# Shaping a nanobody against the FAD assembly factor SdhE

A histidine on a short loop between two helices is the landmark of this site on SdhE, an FAD assembly factor from Betaproteobacteria. Around it lie more histidines, a helix bearing two leucines, and a loop near the start of the chain.

The target sequence is: MHADAPFRDTSVGDPSLEGLDGARALDERQHSRIRWRSRRGLLENDLFIQRFFQRHGEHLTVAHARGIYALMDLADNDLLDLLLERRDVPVTDHQDEARLVLALLRQS

The starting nanobody, 115 residues long, is: QLQLVESGGGLVQAGGSMRLSCAASRNTANFLVGWHRQAPGKQRELVAKILLSSTYYADSVKGRFTISRDNTKNTVYLQMNSLKVEDTAVYYCAAYDYMEGQLYWGQGTQVTVSS

Structure prediction before any mutation:
């Protein structure tokens, strides 16, 4: 079995999150991984994401990380539409975690 | 402002069960809500917390305690089974509002487990 892109399955981008309680705080490596993985190609997305980490980075849980990875699996234009409130997160795995994170990303 | 009111505490025999409630004065569906406890002469310790439907438990209560929420009643519960004398403490509800960065505490409710 060759490696598939981890961003396309329901467990998303960081295997160390598998099986953990969602309310559990992130450790330092998990924190570093989501920060690195949240870099985007569109400047407007990156500005929302930078503000989010400045405000909330020290209080994130496993549930937030799962939501972040789910949102980071979107194409840049789809993510921007969500950030600009043009649509909401569809019904998918991790929808509630993605909505939790999206509310925080949308803060001015 | 958020007010948290704990209820359901009291006296129970070891091996028994008890359910605590934490009623919030407004919607806390997106808050991190948890139960802490403080026994006489000890520091306050985390017991359990819930964010959305995801939960976390201290090792000392895992398998015996269950945290849950009913967002239609703005209430978070702690079901405590197989109680031990060492579970005796004042139990506090806490809620963290990520949008405002604010932590709120309830007044506490006494749980006493007798042998």
């Amino acid at each position: 079995m060759h490696a598939d892109a981890p961003f396309r399955d329901t467990s998303v981008g960081d295997p160390s999150l598998e099986g953990l309680d969602g309310a559990r705080a992130l450790d330092e490596r998990q924190h570093s991984r989501i920060r690195w993985r949240s870099r985007r190609g569109l400047l407007e997305n990156d500005l929302f994401i930078q503000r989010f980490f400045q405000r909330h980075g020290e209080h994130l849980t496993v549930a937030h990380a799962r939501g972040i990875y789910a949102l980071m699996d979107l194409a840049d234009n789809d993510l921007l539409d969500l950030l600009l409130e043009r649509r909401d997160v569809p019904v998918t795995d991790h929808q509630d975690e993605a909505r939790l994170v999206l509310a925080l990303l949308r803060q001015s | 402002q958020l007010q948290l009111v704990e209820s359901g505490g009291g006296l129970v025999q070891a091996g028994g069960s008890m359910r605590l409630s934490c009623a919030a004065s407004r919607n806390t569906a997106n808050f991190l809500v948890g139960w802490h406890r403080q026994a006489p002469g000890k520091q306050r310790e985390l017991v359990a917390k819930i964010l959305l439907s995801s939960t976390y438990y201290a090792d000392s209560v895992k398998g015996r305690f269950t945290i849950s929420r009913d967002n239609t009643k703005n209430t978070v519960y702690l079901q405590m089974n197989s109680l031990k004398v060492e579970d005796t403490a004042v139990y506090y509800c806490a809620a963290y509002d990520y949008m405002e960065g604010q932590l709120y505490w309830g007044q506490g409710t006494q749980v006493t487990v007798s042998s």

Every structure and binding effect here comes from computation, not measurement. Residues are numbered sequentially along each chain, not by an antibody convention. Each round makes mutations in the parent sequence, the best binder design so far.

## Round 1: K49F and L52Y

Hypothetically, would K49F with L52Y make this nanobody worse at binding or better?

Far worse, by prediction. In the parent's CDR2, K49 hydrogen-bonds to the backbone of target A23, and L52 rests against target D96, E97 and L100. The variant cannot be placed reliably. Phenylalanine cannot donate that bond and either ring may crowd the site, but their effects are not separated.

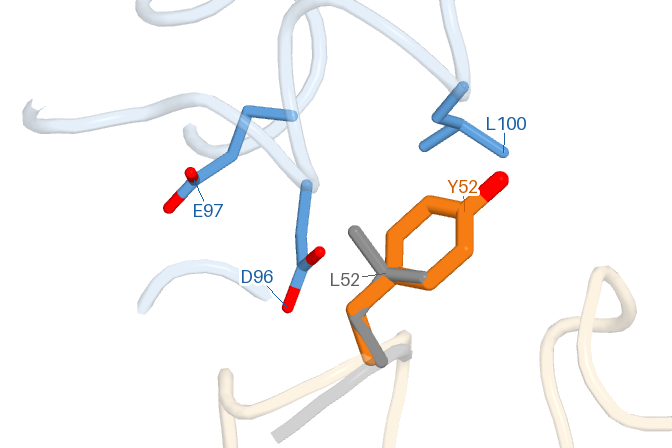
L52Y is overlaid on the parent's pose near target D96, E97 and L100, with the old side chain gray, the new one orange and target residues blue. In every panel, a dashed line is a polar contact in that particular model; only those that persist from model to model count as bonds in the text.

## Round 2: Y96Q and M99Y

Is the Y96Q, M99Y variant going to bind the target worse?

Yes, it is predicted to bind much worse. In CDR3, Y96 touches and hydrogen-bonds to target H59, while M99 lies along target A103, L104 and Q107. No dependable pose emerges for the variant. Losing the ring at 96 could hurt, as could replacing flexible methionine with bulky tyrosine.

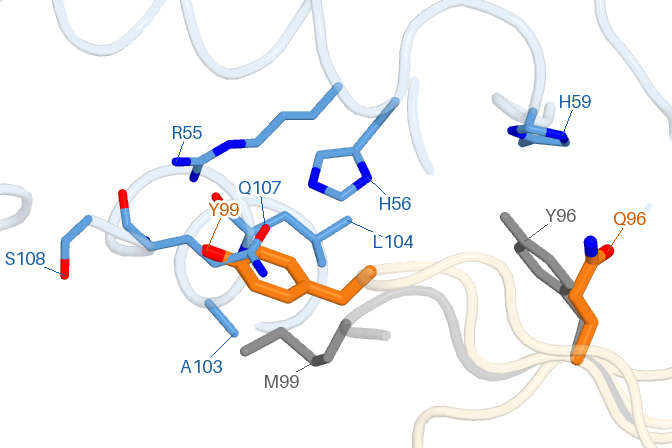
Y96Q and M99Y are overlaid on the parent's pose near target H59, A103, L104 and Q107.

## Round 3: I50T and Y57F

After I50T and Y57F, how well does this nanobody bind?

Probably less well than before, the prediction says. In CDR2, residue 50 only grazes target A23 before and after, and neither residue at 57 keeps a target contact. The contacts do not explain the loss.

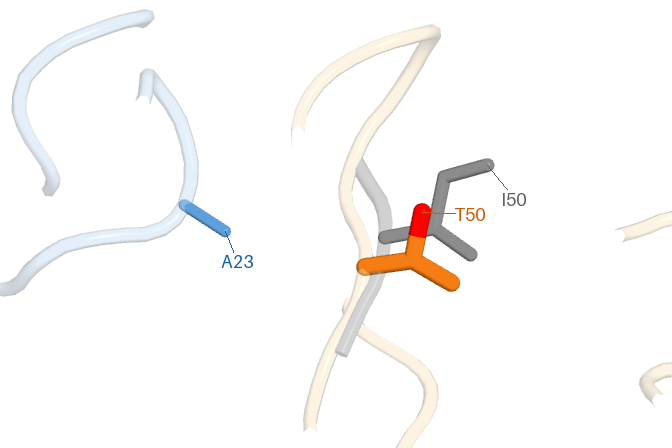
I50T is shown beside target A23.

## Round 4: Y57V and Y96F

As we decide what to keep, should the Y57V, Y96F variant bind worse than the parent sequence?

Yes, it is expected to be far worse. Y96F removes the hydroxyl that can bond to target H59, while Y57V shrinks a residue with no steady target contact, perhaps disturbing CDR2. The variant's placement is uncertain, and either mutation could be responsible.

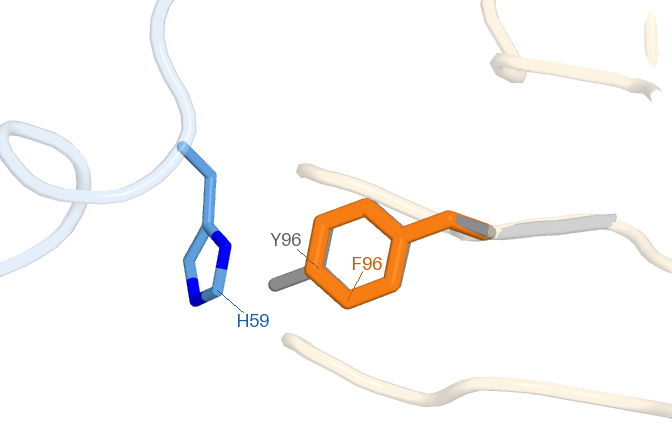
Y96F is shown beside target H59.

## Round 5: L51S and S54N

Is the L51S, S54N version a better binder than the parent sequence?

No, it is modelled as a much poorer one. In CDR2, L51 nestles among target A23, T61 and L100, and S54 lies against target G22. The variant finds no convincing pose. Serine may leave the leucine's space unfilled, and asparagine may be too large at 54.

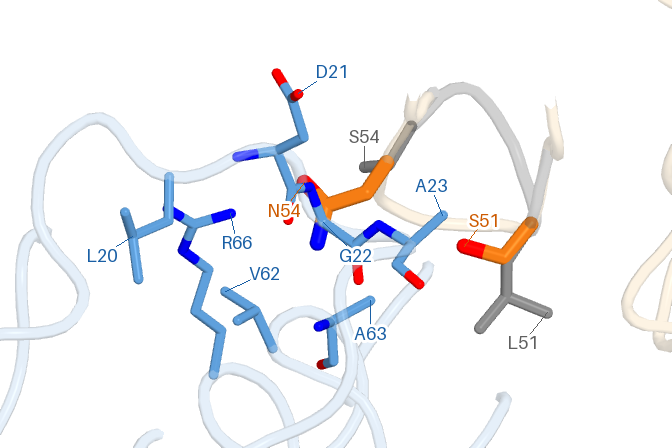
L51S and S54N are overlaid on the parent's pose near target D21, G22, A23 and A63.

## Round 6: N30L and T55H

Is binding worse or better with N30L and T55H?

Predicted binding is far worse. N30 in CDR1 meets target L100, and T55 in CDR2 just brushes target D21 and A23. Leucine against leucine sounds attractive, yet the variant has no trustworthy pose, and the cause remains open.

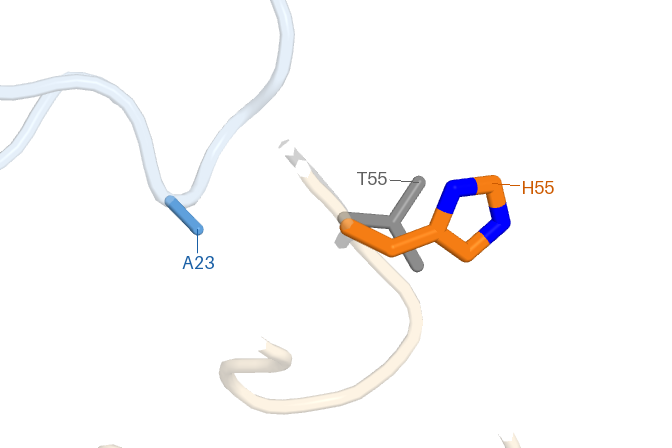
T55H is shown beside target A23.

## Round 7: Y98F and G101Q

Would Y98F with G101Q make the nanobody worse at binding or better?

Better, by prediction, and both CDR3 mutations enter the parent sequence. Where G101 has no steady contact, Q101 hydrogen-bonds to the backbone of target R55 and leans on target H56. F98 keeps target H64 and L104, loses the tyrosine's bond to the target H59 backbone, and bonds to H56 through its own backbone.

Elsewhere, binder L51 gains target A63, binder Y56 leaves target R24, and binder Y96 loses its hydrogen bond to H59. The glutamine's added reach is a plausible source of the gain, though this pair alone cannot show it.

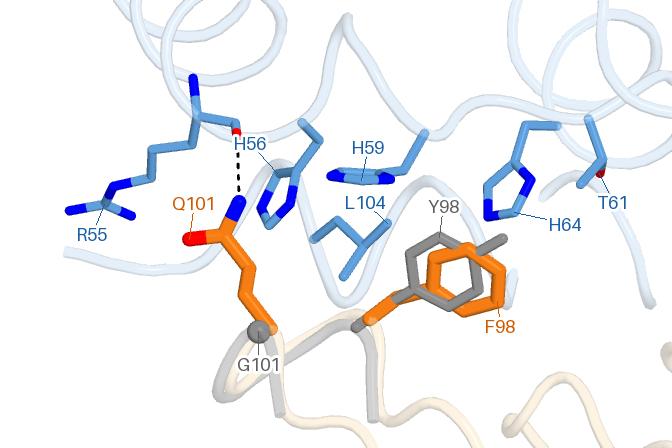
Y98F and G101Q are shown with target R55, H56, H59, H64 and L104.

## Round 8: Y96L and Q101V

Is the Y96L, Q101V variant going to bind worse?

Yes, far worse in the model. L96 still touches target H59, but without an aromatic face. V101 cannot make the glutamine's bond to target R55 and only skims R55, H56 and H59. Both losses may contribute.

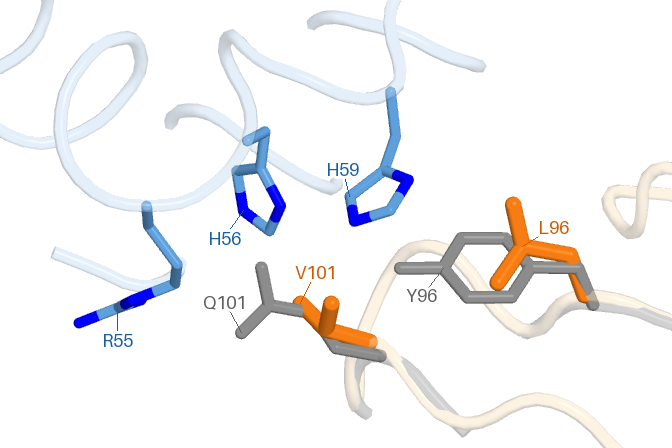
Y96L and Q101V are shown with target R55, H56 and H59.

## Round 9: L51Y and Y96K

After L51Y and Y96K, how well does the nanobody bind?

Much less well than before, it is predicted. The parent's L51 fits among target A23, T61, A63 and L100, and its Y96 rests on target H59. The variant cannot be positioned with confidence. Tyrosine may overfill the first spot, and lysine offers no ring for the second.

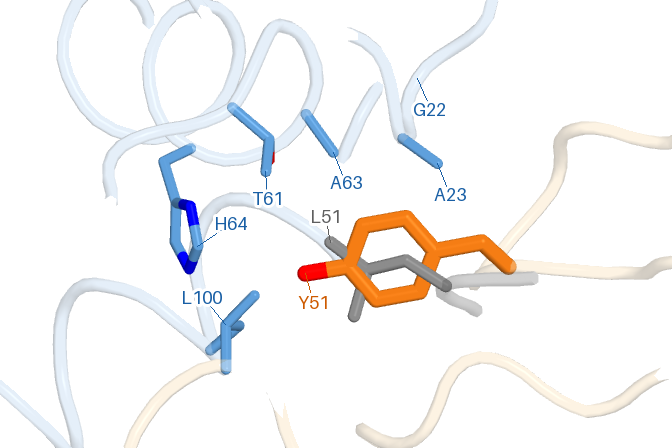
L51Y is shown among target A23, T61, A63 and L100.

## Round 10: A29R and S53K

Should the A29R, S53K variant bind worse than the parent sequence?

No, it is expected to bind better, and both mutations are carried forward. Neither position 29 in CDR1 nor 53 in CDR2 holds a target contact before or after, although binder Y56 regains target R24. Added positive charge might suit the site's acidic residues at a distance, but direct contacts give no explanation.

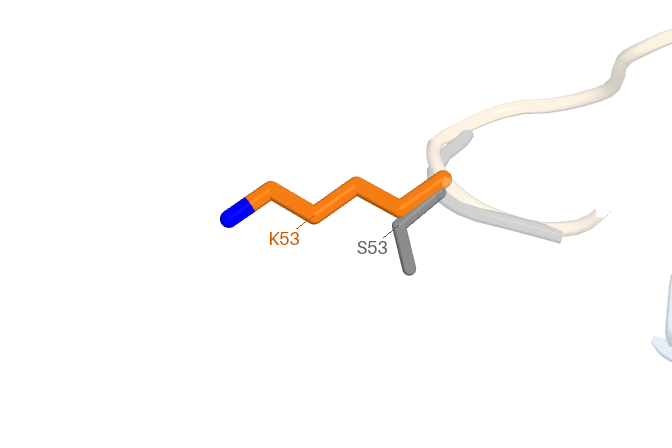
S53K is shown with no target residue close enough to draw.

## Round 11: S54F and Y56S

Could you check whether the S54F, Y56S version binds better than the parent sequence?

It does not: it is computed to be far poorer. In the parent's CDR2, S54 sits against target G22 and Y56 against target R24. The variant lacks a reliable pose. A ring at 54 may collide with the target loop, while serine at 56 may fall short of it.

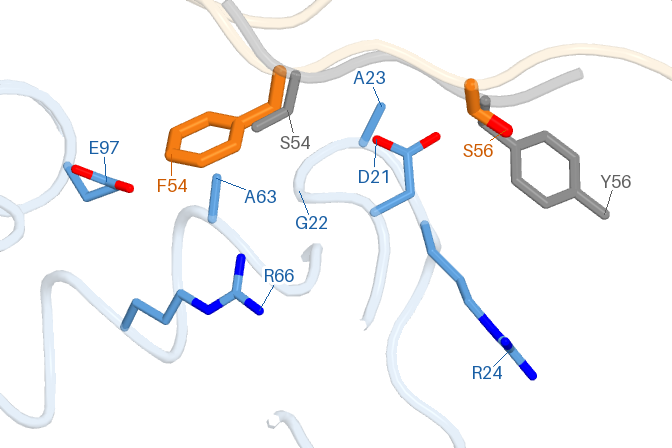
S54F and Y56S are shown with target D21, G22, A23 and R24.

## Round 12: Y96V

Is binding worse or better with Y96V?

Far worse, as modelled. Y96 lies against target H59, whereas V96 keeps no steady hold on the target. This single mutation suggests that the position needs a side chain large enough to cover the histidine, probably a ring.

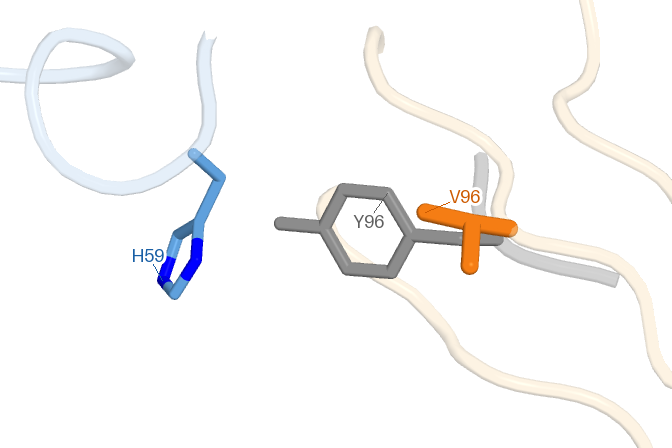
Y96V is shown beside target H59.

## Round 13: K49R and T55S

Hypothetically, would K49R with T55S weaken binding or strengthen it?

Neither, by prediction, so the parent sequence stays. R49 keeps the hydrogen bond to the target A23 backbone, though it no longer packs there. S55, like threonine, only grazes target D21 and A23, and binder Q101 adds packing against target R55. Another long, positive donor seems able to stand in for lysine.

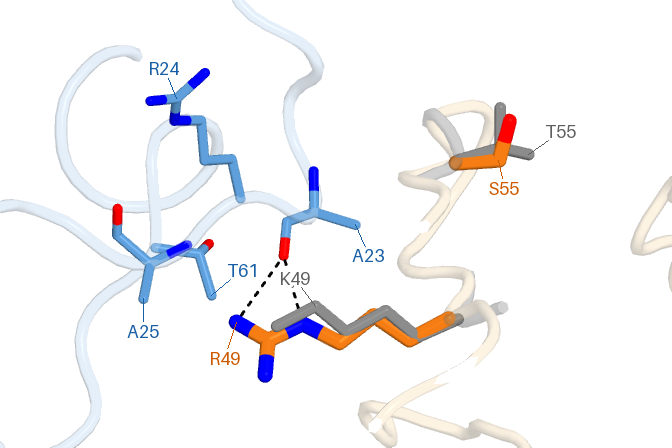
K49R and T55S are shown with target A23, R24, A25 and T61.

## Round 14: K49W

Is the K49W variant going to bind worse?

Yes, the predicted loss is large. W49 gives up the bond to the target A23 backbone and scarcely meets that residue. The rigid indole probably cannot put a donor where the flexible lysine does.

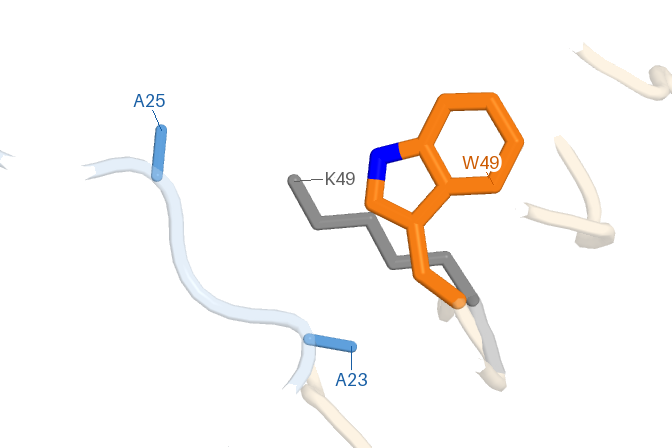
K49W is shown with target A23 and A25.

## Round 15: R29A

After R29A, how well does the nanobody bind?

Probably about as well as before, by computation, and the parent sequence keeps R29. Neither side chain has a lasting target contact. Since this reversal costs little, S53K is the likelier source of the gain in round 10.

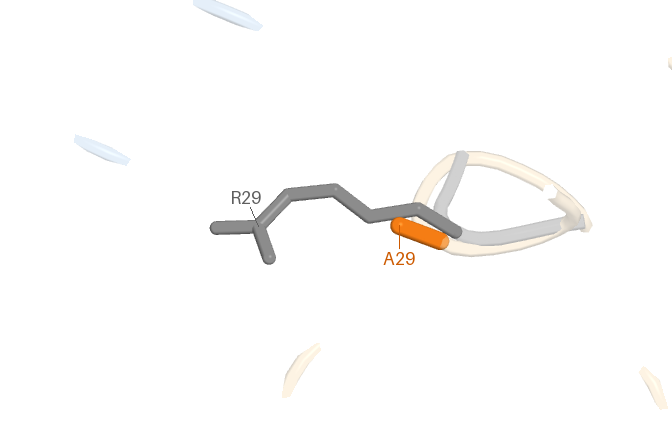
R29A is shown with no target residue near enough to draw.

## Round 16: F98N

In choosing what to keep, should we expect F98N to bind worse than the parent sequence?

Yes, it is predicted to be worse. In this parent, F98 touches target H59, H64 and L104, and its backbone bonds to target H56. N98 hydrogen-bonds to H64 but packs only against L104, and binder L51 slips off target A23. The new bond apparently does not repay the lost aromatic surface.

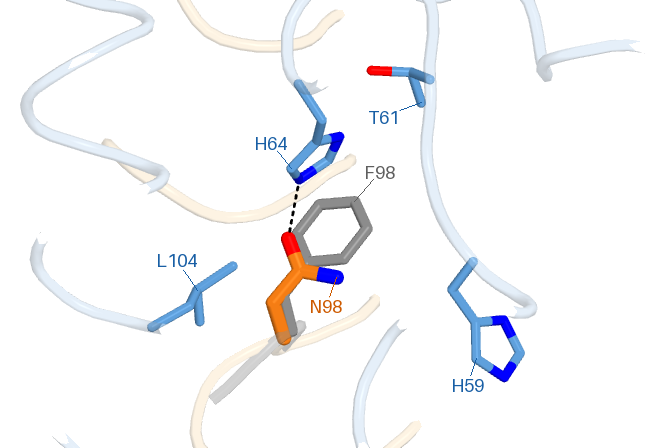
F98N is shown with target H59, T61, H64 and L104.

## Round 17: K49I

Is the K49I version a better binder than the parent sequence?

No, it is modelled as a far poorer one. I49 still presses against target A23 but cannot hydrogen-bond to its backbone. Taken with the arginine and tryptophan results, this suggests that the bond, the positive charge or both matter more than packing.

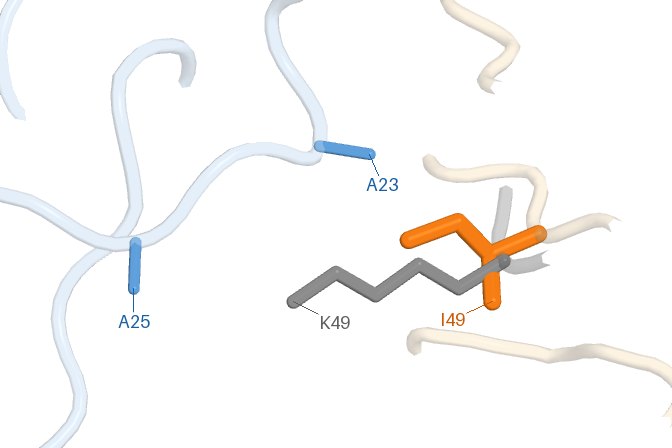
K49I is shown with target A23 and A25.

## Round 18: Y56F

Is binding worse or better with Y56F?

Neither: predicted binding is about unchanged, and Y56 stays. F56 keeps the contact with target R24 and also meets target D21. The ring seems to do the work here, with little need for the hydroxyl.

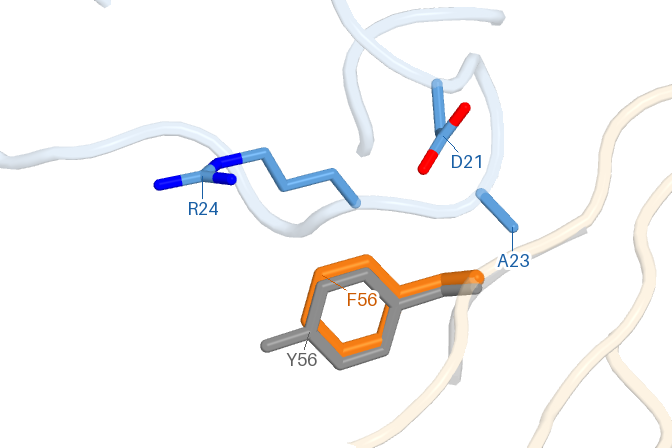
Y56F is shown with target D21, A23 and R24.

## Round 19: F98Y

Would F98Y make the nanobody worse at binding or better?

Better, by prediction, so tyrosine returns to the parent sequence. The ring still meets target H59, H64 and L104, and a hydrogen bond to the H59 backbone replaces the backbone bond to target H56. Binder L51 loses target A23. The restored hydroxyl probably explains the gain, which implies that G101Q drives the improvement in round 7.

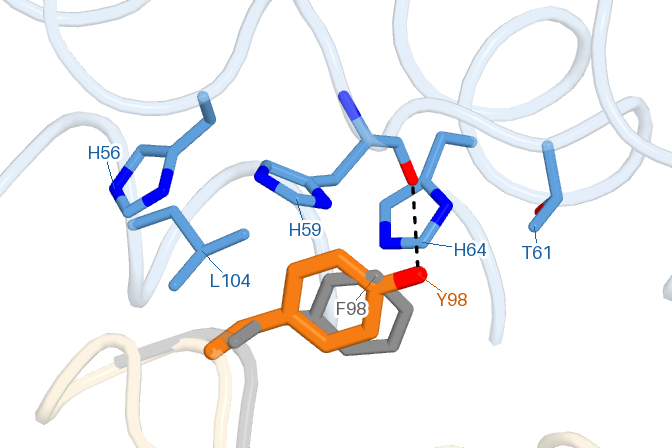
F98Y is shown with target H56, H59, H64 and L104.

## What does SdhE want from a binder?

The best design overall is: QLQLVESGGGLVQAGGSMRLSCAASRNTRNFLVGWHRQAPGKQRELVAKILLKSTYYADSVKGRFTISRDNTKNTVYLQMNSLKVEDTAVYYCAAYDYMEQQLYWGQGTQVTVSS

It carries A29R, S53K and G101Q, has a confidently modelled interface, and is predicted to bind far better than the starting nanobody.

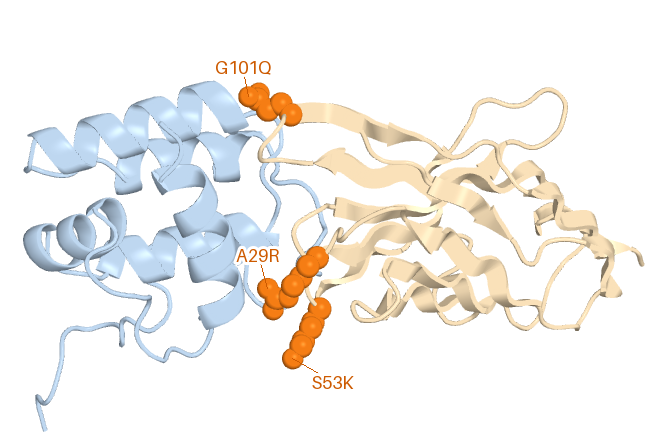
The whole complex shows the target pale blue and the binder pale orange, with the side chains from A29R, S53K and G101Q as orange spheres.

In CDR3, the predictions favor rings beside the target's histidines and hydrogen bonds to its backbone. Binder Y96 covers target H59, binder Y98 joins packing against target H64 and L104 with a bond to the H59 backbone, and binder Q101 reaches the backbone of target R55.

In CDR2, they favor a long, positive donor at 49 for the target A23 backbone, accept either tyrosine or phenylalanine at 56, and appear to prefer lysine at 53 despite its lack of contact. Binder N30, L51 and L52 gather around target L100, binder S54 meets target G22, and binder M99 lies on target L104 and Q107. These are sensible to keep, though each is mutated only as part of a pair.

The predictions disfavor hydrophobic residues at 49 and small replacements for the rings at 96 and 98. Less certainly, they also warn against bulk at 54 and against a much smaller or larger side chain at 51.